Student: What is the target?

Tutor: A Pseudomonas protein containing an HNH endonuclease signature motif.

Student: The target sequence is: PWRRAMSGWIKCSCLNCSVEFEKMKADLTRSPNSFCSKSCSAQHRAKVNVDRFYERCEKTSSCWNWKGNLNSCGYGYLKIKGRVRRAHQASYEISRGPIPPGMVVMHSCDNPACVNPDHLSLGTHLDNMRDMRAKGRGASKLSAESARLIRASTSKTSDLAEMFGVSVRAIRNVRSGASWNPLPSPPTK

The starting design, a 67-residue minibinder, is: MNFPFDADRSGLSAEEQLRQYPGPDLAMLRHFLDDAEFILRVTDDPEQRAFYEEYIALLEARIAALQ

Folding the sequences together gives this model.
């Protein structure tokens, strides 16, 4: 206030919160963006980072398709300070907060490149497997290869039943050799 | 299935993270191995590299035990 006439202080508006404060003219030449506090400076940097993230997608009427790098399965990724992040998981964290331990981010749209937060939800690994089955991604619940996996597994029968989407009895039948016996010789004659 | 996830951000060790699954599924383990190997190829972060080197070794050991 009174300093503006006497010491080279001027009124500035905080770029983050719009609060007026005073700043010395020399500080403006070192920091052209004015913030009333370090907290507001940090908040502004966070907003800029979020804007930069979403500039890397093309928003359609539905999906927001990642324009950055995709892996071979179609999932977007980016590097932040050399560290690899999944684009859809980063989008979820920006919009919803930290991903709890034991959870995965699932797409309701089945588009692995999509980063639209409205198409992202949390699930357990089991929820993710159930979603895949409900959408018809598995043709058969069990196969010869599934049977080998089941026989080799040290997991509980109930966990395997849930994982493969079959009854406990089906898992027991595979383990006992009552079903999916892998040994038939090819028919001859 | 949305199998790629940032295992190194869970706050758990590589071994603890792998225990979150309700039992071994060879196909699932192979998916996680492919994803982990992808991250290791592209990361420039030493901590992430160290995490995924350990995670890959654990995944390979589990896959070998199932074969």
């Amino acid at each position: 206030p009174w300093r503006r006439a006497m010491s080279g202080w001027i009124k500035c508006s905080c770029l983050n919160c719009s609060v007026e404060f005073e700043k010395m003219k020399a500080d403006l030449t070192r920091s052209p963006n004015s913030f009333c506090s370090k907290s507001c400076s940090a908040q502004h940097r966070a907003k800029v980072n979020v804007d930069r993230f979403y500039e890397r997608c093309e928003k359609t009427s539905s999906c927001w398709n990642w324009k950055g790098n995709l892996n071979s399965c179609g999932y977007g990724y980016l590097k932040i300070k050399g560290r690899v992040r999944r684009a859809h998981q980063a989008s979820y964290e920006i919009s919803r907060g930290p991903i709890p331990p034991g959870m995965v981010v699932m797409h309701s749209c089945d588009n692995p490149a999509c980063v639209n937060p409205d198409h992202l939800s949390l699930g357990t690994h089991l929820d993710n497997m159930r979603d895949m089955r409900a959408k018809g991604r598995g043709a058969s619940k069990l196969s010869a290869e599934s049977a080998r996996l089941i026989r080799a597994s040290t997991s509980k029968t109930s966990d395997l039943a849930e994982m493969f989407g079959v009854s406990v009895r089906a898992i027991r039948n595979v383990r006992s050799g009552a079903s999916w016996n892998p040994l038939p010789s090819p028919p001859t004659k | 299935m949305n199998f790629p996830f940032d295992a190194d951000r869970s706050g758990l060790s590589a071994e603890e993270q792998l225990r979150q699954y309700p039992g071994p599924d060879l196909a699932m383990l192979r998916h996680f191995l492919d994803d982990a190997e992808f991250i290791l190829r592209v990361t420039d972060d030493p901590e992430q590299r160290a995490f995924y080197e350990e995670y890959i070794a654990l995944l390979e050991a589990r896959i070998a035990a199932l074969q």

Where does it sit?

Tutor: Across the target's strands around Y77, V84 and V104, and the helix carrying H125 and M132. The site mixes hydrophobic patches with basic residues such as K79, R83 and R86. All structures and binding changes here are computed, with no measurement to confirm them.

Student: Is binding gained or reduced with A27R/I39K?

Tutor: Sharply reduced, by prediction, with no reliable pose. Binder A27 has no stable contact, but I39 rests against target V84 and R86. Lysine there may put a positive charge uncomfortably near that arginine.

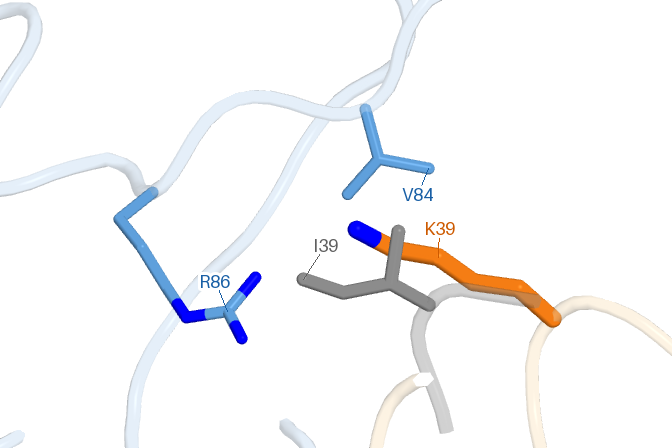
I39K overlaid on the earlier pose by target V84 and R86, with the old side chain gray, the new orange and target residues blue. These views use one predicted model apiece and draw its polar contacts as dashes; the discussion ignores those that don't recur across predictions.

Student: Would N2D/Q20R/T43S lose grip on the target?

Tutor: No, its predicted grip stays about the same. Binder D2 adds hydrogen bonds to target H107, while S43 loses threonine's bond to the target's G82 backbone, and R20 finds no lasting partner. Gains and losses may cancel.

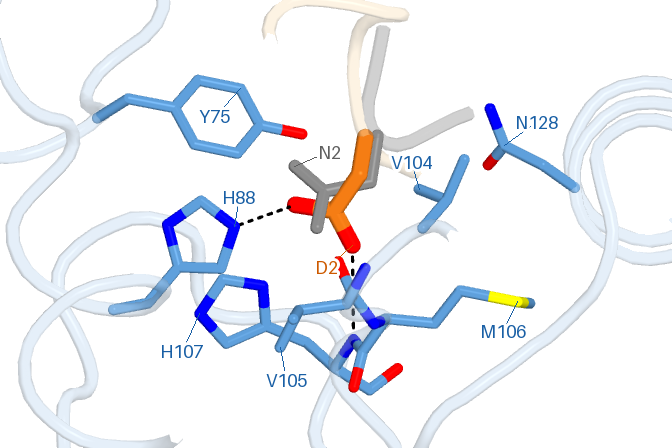
N2D near target V105, M106, H107 and N128.

Student: Does Q20P/P24K do anything to binding at all?

Tutor: Not really, it's modelled as neutral. Binder position 20 goes from grazing target G102 to grazing H125, and position 24 stays clear of the target.

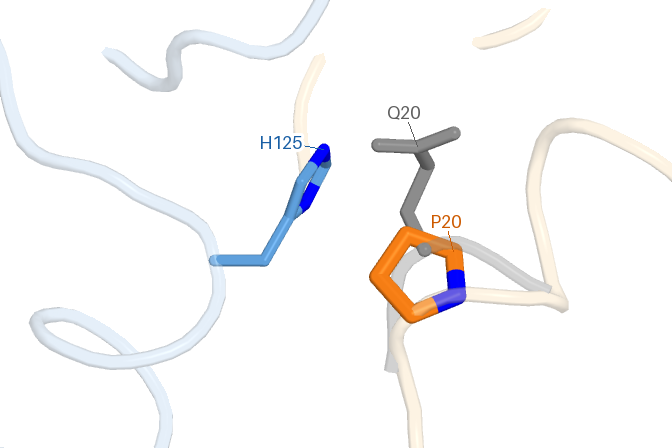
Q20P near target H125, with the old binder overlaid on the new pose.

Student: Does F5K/E47D represent an improvement in binding?

Tutor: No, a large predicted regression, without a dependable pose. Binder F5 lies against target V104 and H125, whereas E47 only brushes R83. Replacing a packed ring with a charge is the likelier culprit.

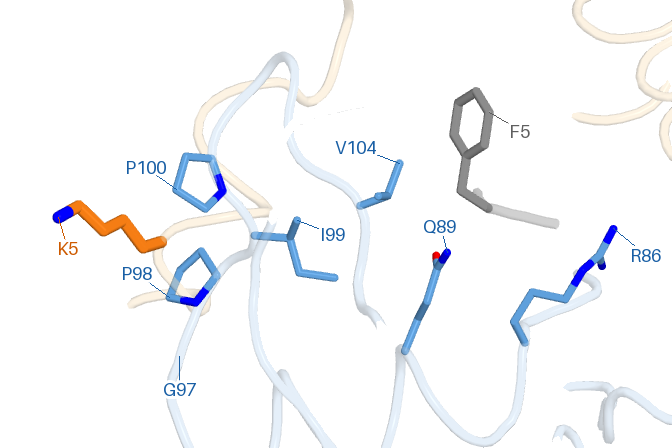
F5K overlaid on the earlier pose near target R86, I99 and V104.

Student: With M1G/I39Y/T43F, is binding gained or reduced?

Tutor: Greatly reduced in the prediction, and the placement is uncertain. Glycine removes the binder side chain touching target M132, while bulky rings replace I39, beside target V84, and T43, beside G82. Crowding is plausible, but the mutations can't be separated.

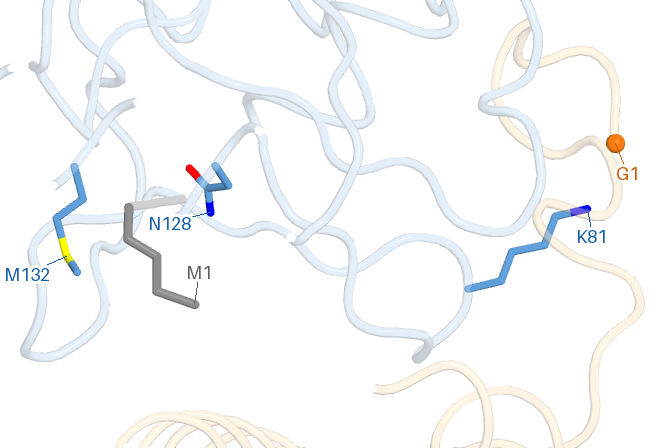
M1G overlaid on the earlier pose near target N128 and M132.

Student: Would D8N/R30K loosen the grip?

Tutor: No, the computed grip holds about level. The binder's position 8 salt bridge to target R83 becomes a hydrogen bond, and position 30 remains out of contact. The pose shifts, bringing binder H31 against target C73 and M132, which may compensate.

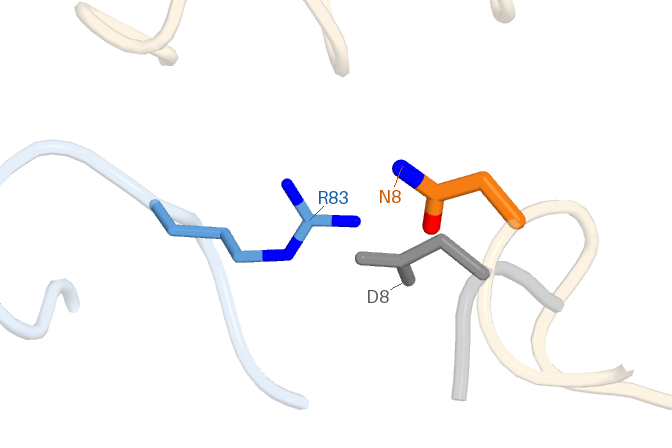
D8N beside target R83.

Student: Does F3Y/R9N affect binding at all?

Tutor: Hardly, by prediction. As the pose shifts, the binder's position 3 ring moves from target C73 and Y75 to M132. Binder N9 gives up a salt bridge to target E93 but also escapes the like charge of R85, perhaps an even trade.

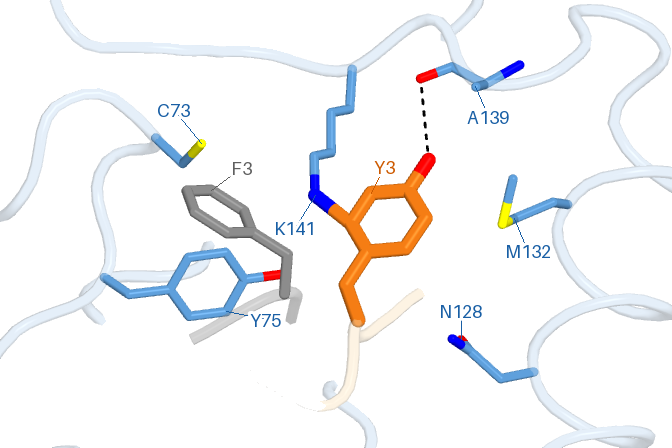
F3Y near target C73, Y75 and M132.

Student: Is N2D/A27R an improvement?

Tutor: Yes, a predicted improvement, and it becomes the running best. In a shifted pose, binder D2 leaves target M106 and hydrogen-bonds to H88, Q89 and the V105 backbone, a good use of a carboxylate. Binder R27 only skims target M132, G136 and R137. D2 looks central, yet it appeared in a neutral mutant too, so the credit stays with the pair.

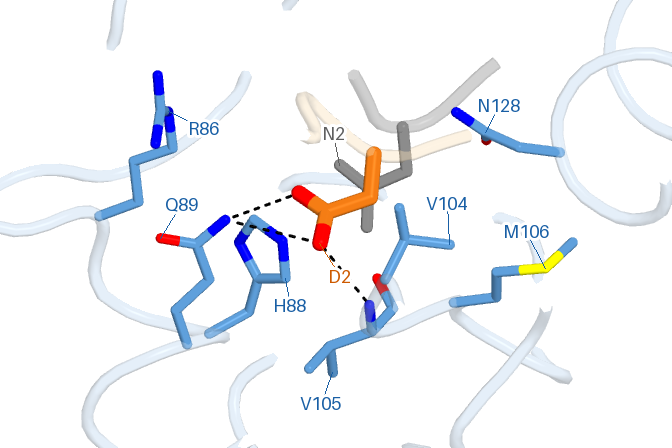
N2D among target H88, Q89, V104 and V105.

Student: On that background, is binding gained or reduced with R9L/R27N/R62M?

Tutor: The prediction is heavily reduced, with no trustworthy pose. Binder R9 lies on target I99, R27 is peripheral, and R62 makes no stable contact. All three mutations remove positive charge, but the contacts don't explain so large a drop.

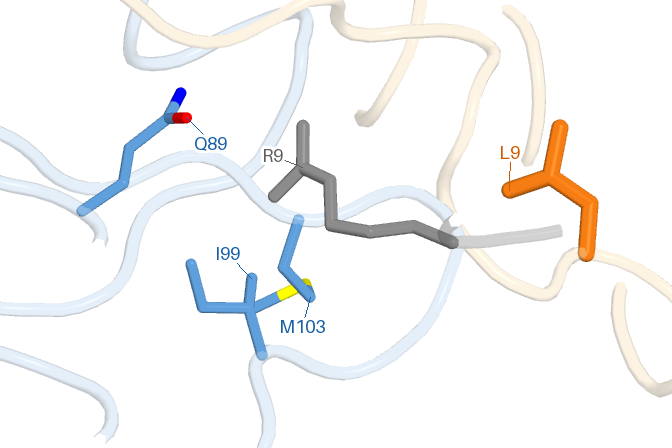
R9L overlaid on the earlier pose near target Q89, I99 and M103.

Student: Would M28A/D35P lose grip?

Tutor: Yes, its modelled grip loosens badly. Binder M28 covers target N128, M129 and M132, and D35 pairs with target R86; neither replacement keeps contact. Proline may also distort the binder's second helix. The pose moves, and binder D2 loses its bonds to target H88 and Q89.

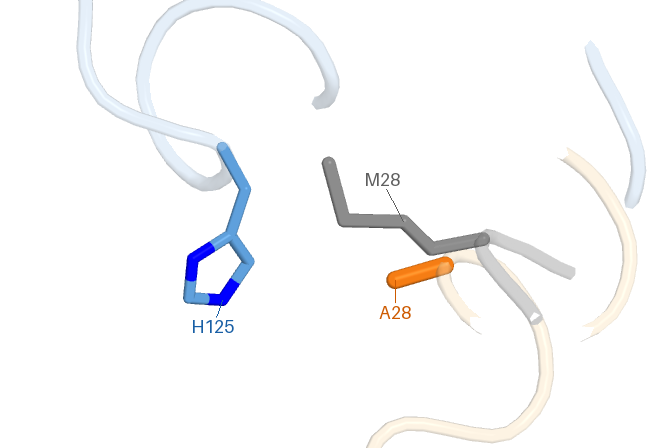
M28A with target H125, the old binder overlaid on the new pose.

Student: Does F3N/F5L/D34S do anything to binding?

Tutor: Yes, it's predicted to weaken it. Binder N3 loses the ring's packing against target Y75 and R86, and S34 loses a hydrogen bond to target S72. Position 5 is marginal before and after. The smaller side chains probably hold less well, and binder D2 slips from target H88 and Q89.

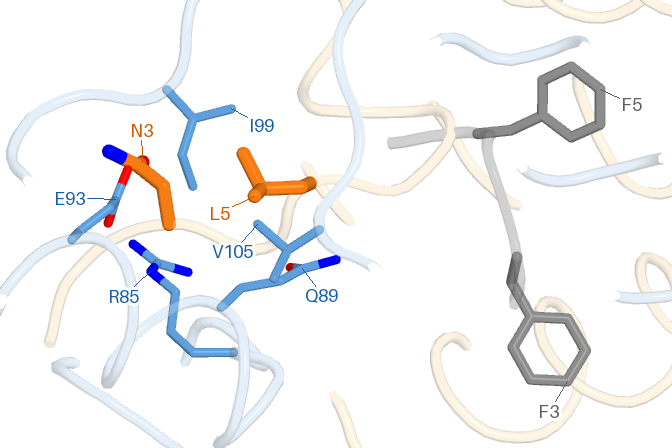
F3N/F5L near target R85, Q89 and V105, with the old binder overlaid on the new pose.

Student: Does F3W/G23I improve binding?

Tutor: No, computed binding is about equal. Binder W3 keeps a ring against target Y75 and R86, and I23 merely grazes target L149. Binder D2 again loses its bonds to target H88 and Q89 in a shifted pose, so new contacts, such as binder R9 with target E93, may make up for them.

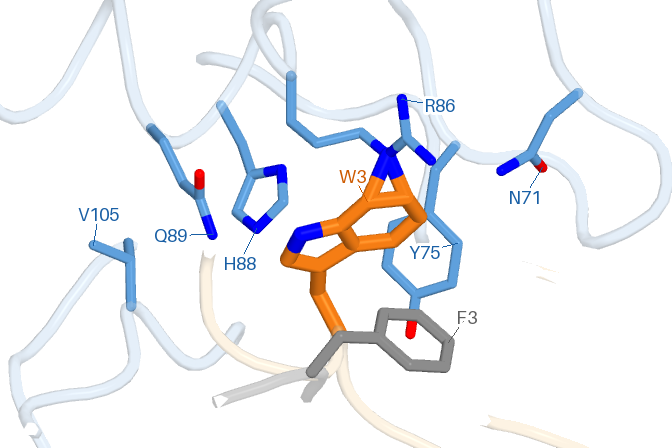
F3W near target Y75, R86 and Q89, with the old binder overlaid on the new pose.

Student: Is binding gained or reduced with P24A/V42L?

Tutor: Gained, by prediction, making this the running best. Binder position 24 still just brushes target M129. L42 keeps the backbone bond to target K79, though valine's packing on V84 drops away. Elsewhere, binder Q20 and Y21 gain hydrogen bonds to target H125. Removing proline might let their segment settle, but neither mutation is tested alone.

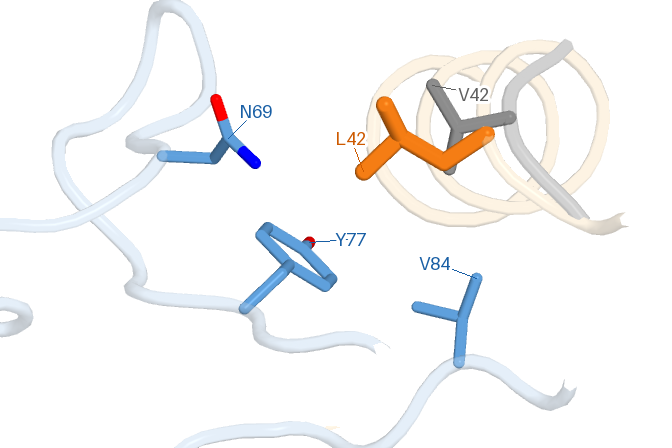
V42L near target N69, Y77 and V84.

Student: Would Q20R/T43S/Y55A loosen that grip?

Tutor: No, its expected grip tightens, and it becomes the running best. Binder R20 packs and bonds with target H125 just as glutamine does, S43 drops the bond to target G82, and position 55 is out of contact. Binder R9 gains contacts with target I99 and the M103 backbone. The mutated positions' own contacts don't explain the gain.

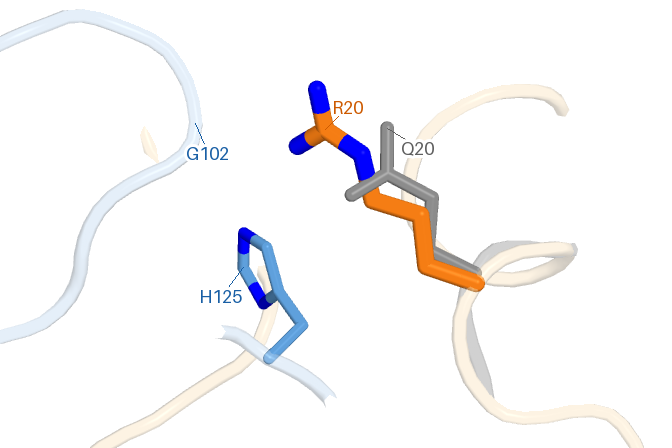
Q20R near target G102 and H125.

Student: Does D34F/Q48L change binding at all?

Tutor: Yes, it weakens predicted binding greatly. Binder D34 hydrogen-bonds to target N71 and S72, and Q48 to the target's V84 backbone. Neither hydrophobic side chain can do that, which probably matters. Binder D44 also comes away from target G82.

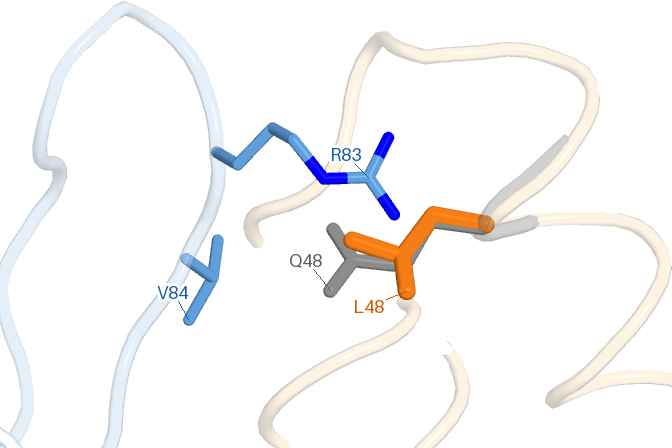
Q48L beside target R83 and V84, with the old binder overlaid on the new pose.

Student: Is D2I/H31V/Q48L an improvement?

Tutor: No, a large computed regression. Binder I2 keeps only the backbone bond to target N128, losing the polar network at H88, Q89 and V105. Binder position 31 swaps target Y75 for C73 and M132, and L48 again misses the target's V84 backbone. Q48L recurring makes it suspect, without proving it responsible.

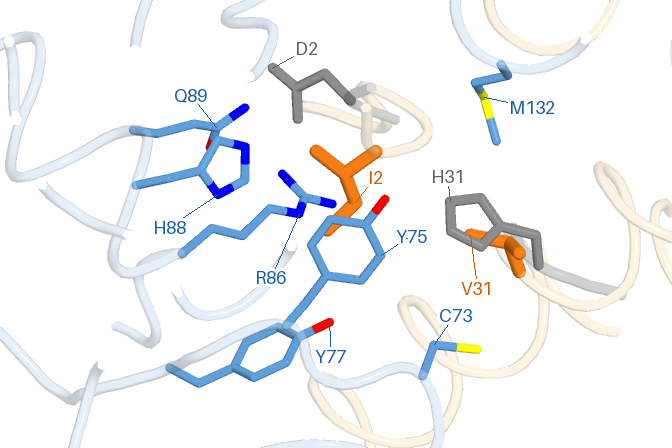
D2I/H31V near target C73, Y75, H88, Q89 and M132.

Student: Is binding gained or reduced with D2F/D35M/D44G?

Tutor: Much reduced, the prediction says. Binder F2 packs against target V104 and N128 but loses the bonds to H88 and Q89. Binder M35 and G44 forfeit salt bridges to target R86 and K79. Removing these acids probably costs more than the new packing returns.

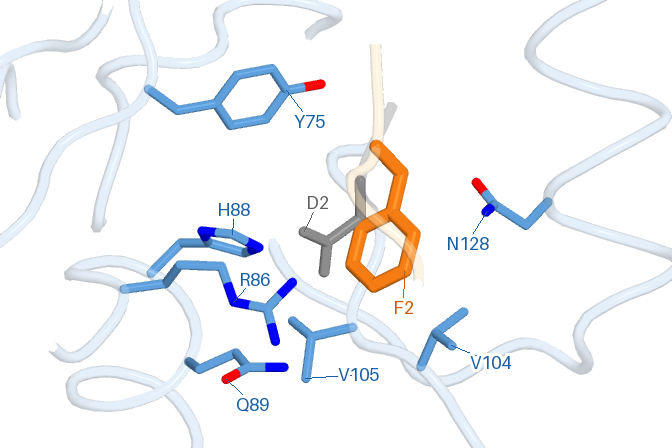
D2F near target H88, Q89, V104 and N128, with the old binder overlaid on the new pose.

Student: Which design is best overall?

Tutor: The one carrying N2D/Q20R/P24A/A27R/V42L/T43S/Y55A. It is predicted to bind far better than the start, with a confidently modelled interface.

Its sequence is: MDFPFDADRSGLSAEEQLRRYPGADLRMLRHFLDDAEFILRLSDDPEQRAFYEEAIALLEARIAALQ

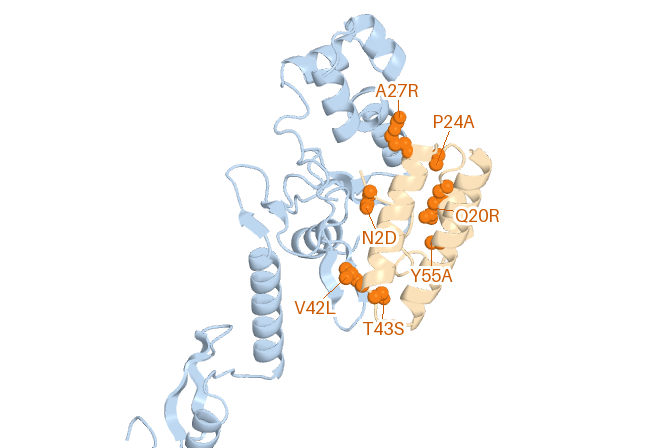
The final complex, target pale blue and binder pale orange, with side chains that differ from the start as orange spheres.

Student: So what does this target want from a binder?

Tutor: The predictions favor acids facing its basic strands: binder D35 with target R86, D44 with K79, and D45 and D8 with R83, although position 8 tolerates asparagine. They favor hydrogen-bonding side chains too: binder D2 at target H88 and Q89, D34 at N71 and S72, Q48 at the V84 backbone, and R20 and Y21 at H125.

For packing, they favor an aromatic at binder position 3 against target Y75 and R86, methionine at 28 against M129 and M132, and hydrophobic F38, I39 and L42 over the target's Y77 and V84 patch.

Since mutations come in groups, the warnings are inferences: avoid hydrophobic replacements at binder 2, 34, 35 and 48, lysine at 5, lysine or tyrosine at 39, proline within the second helix, and shrinking the side chains at 3, 28 or 44.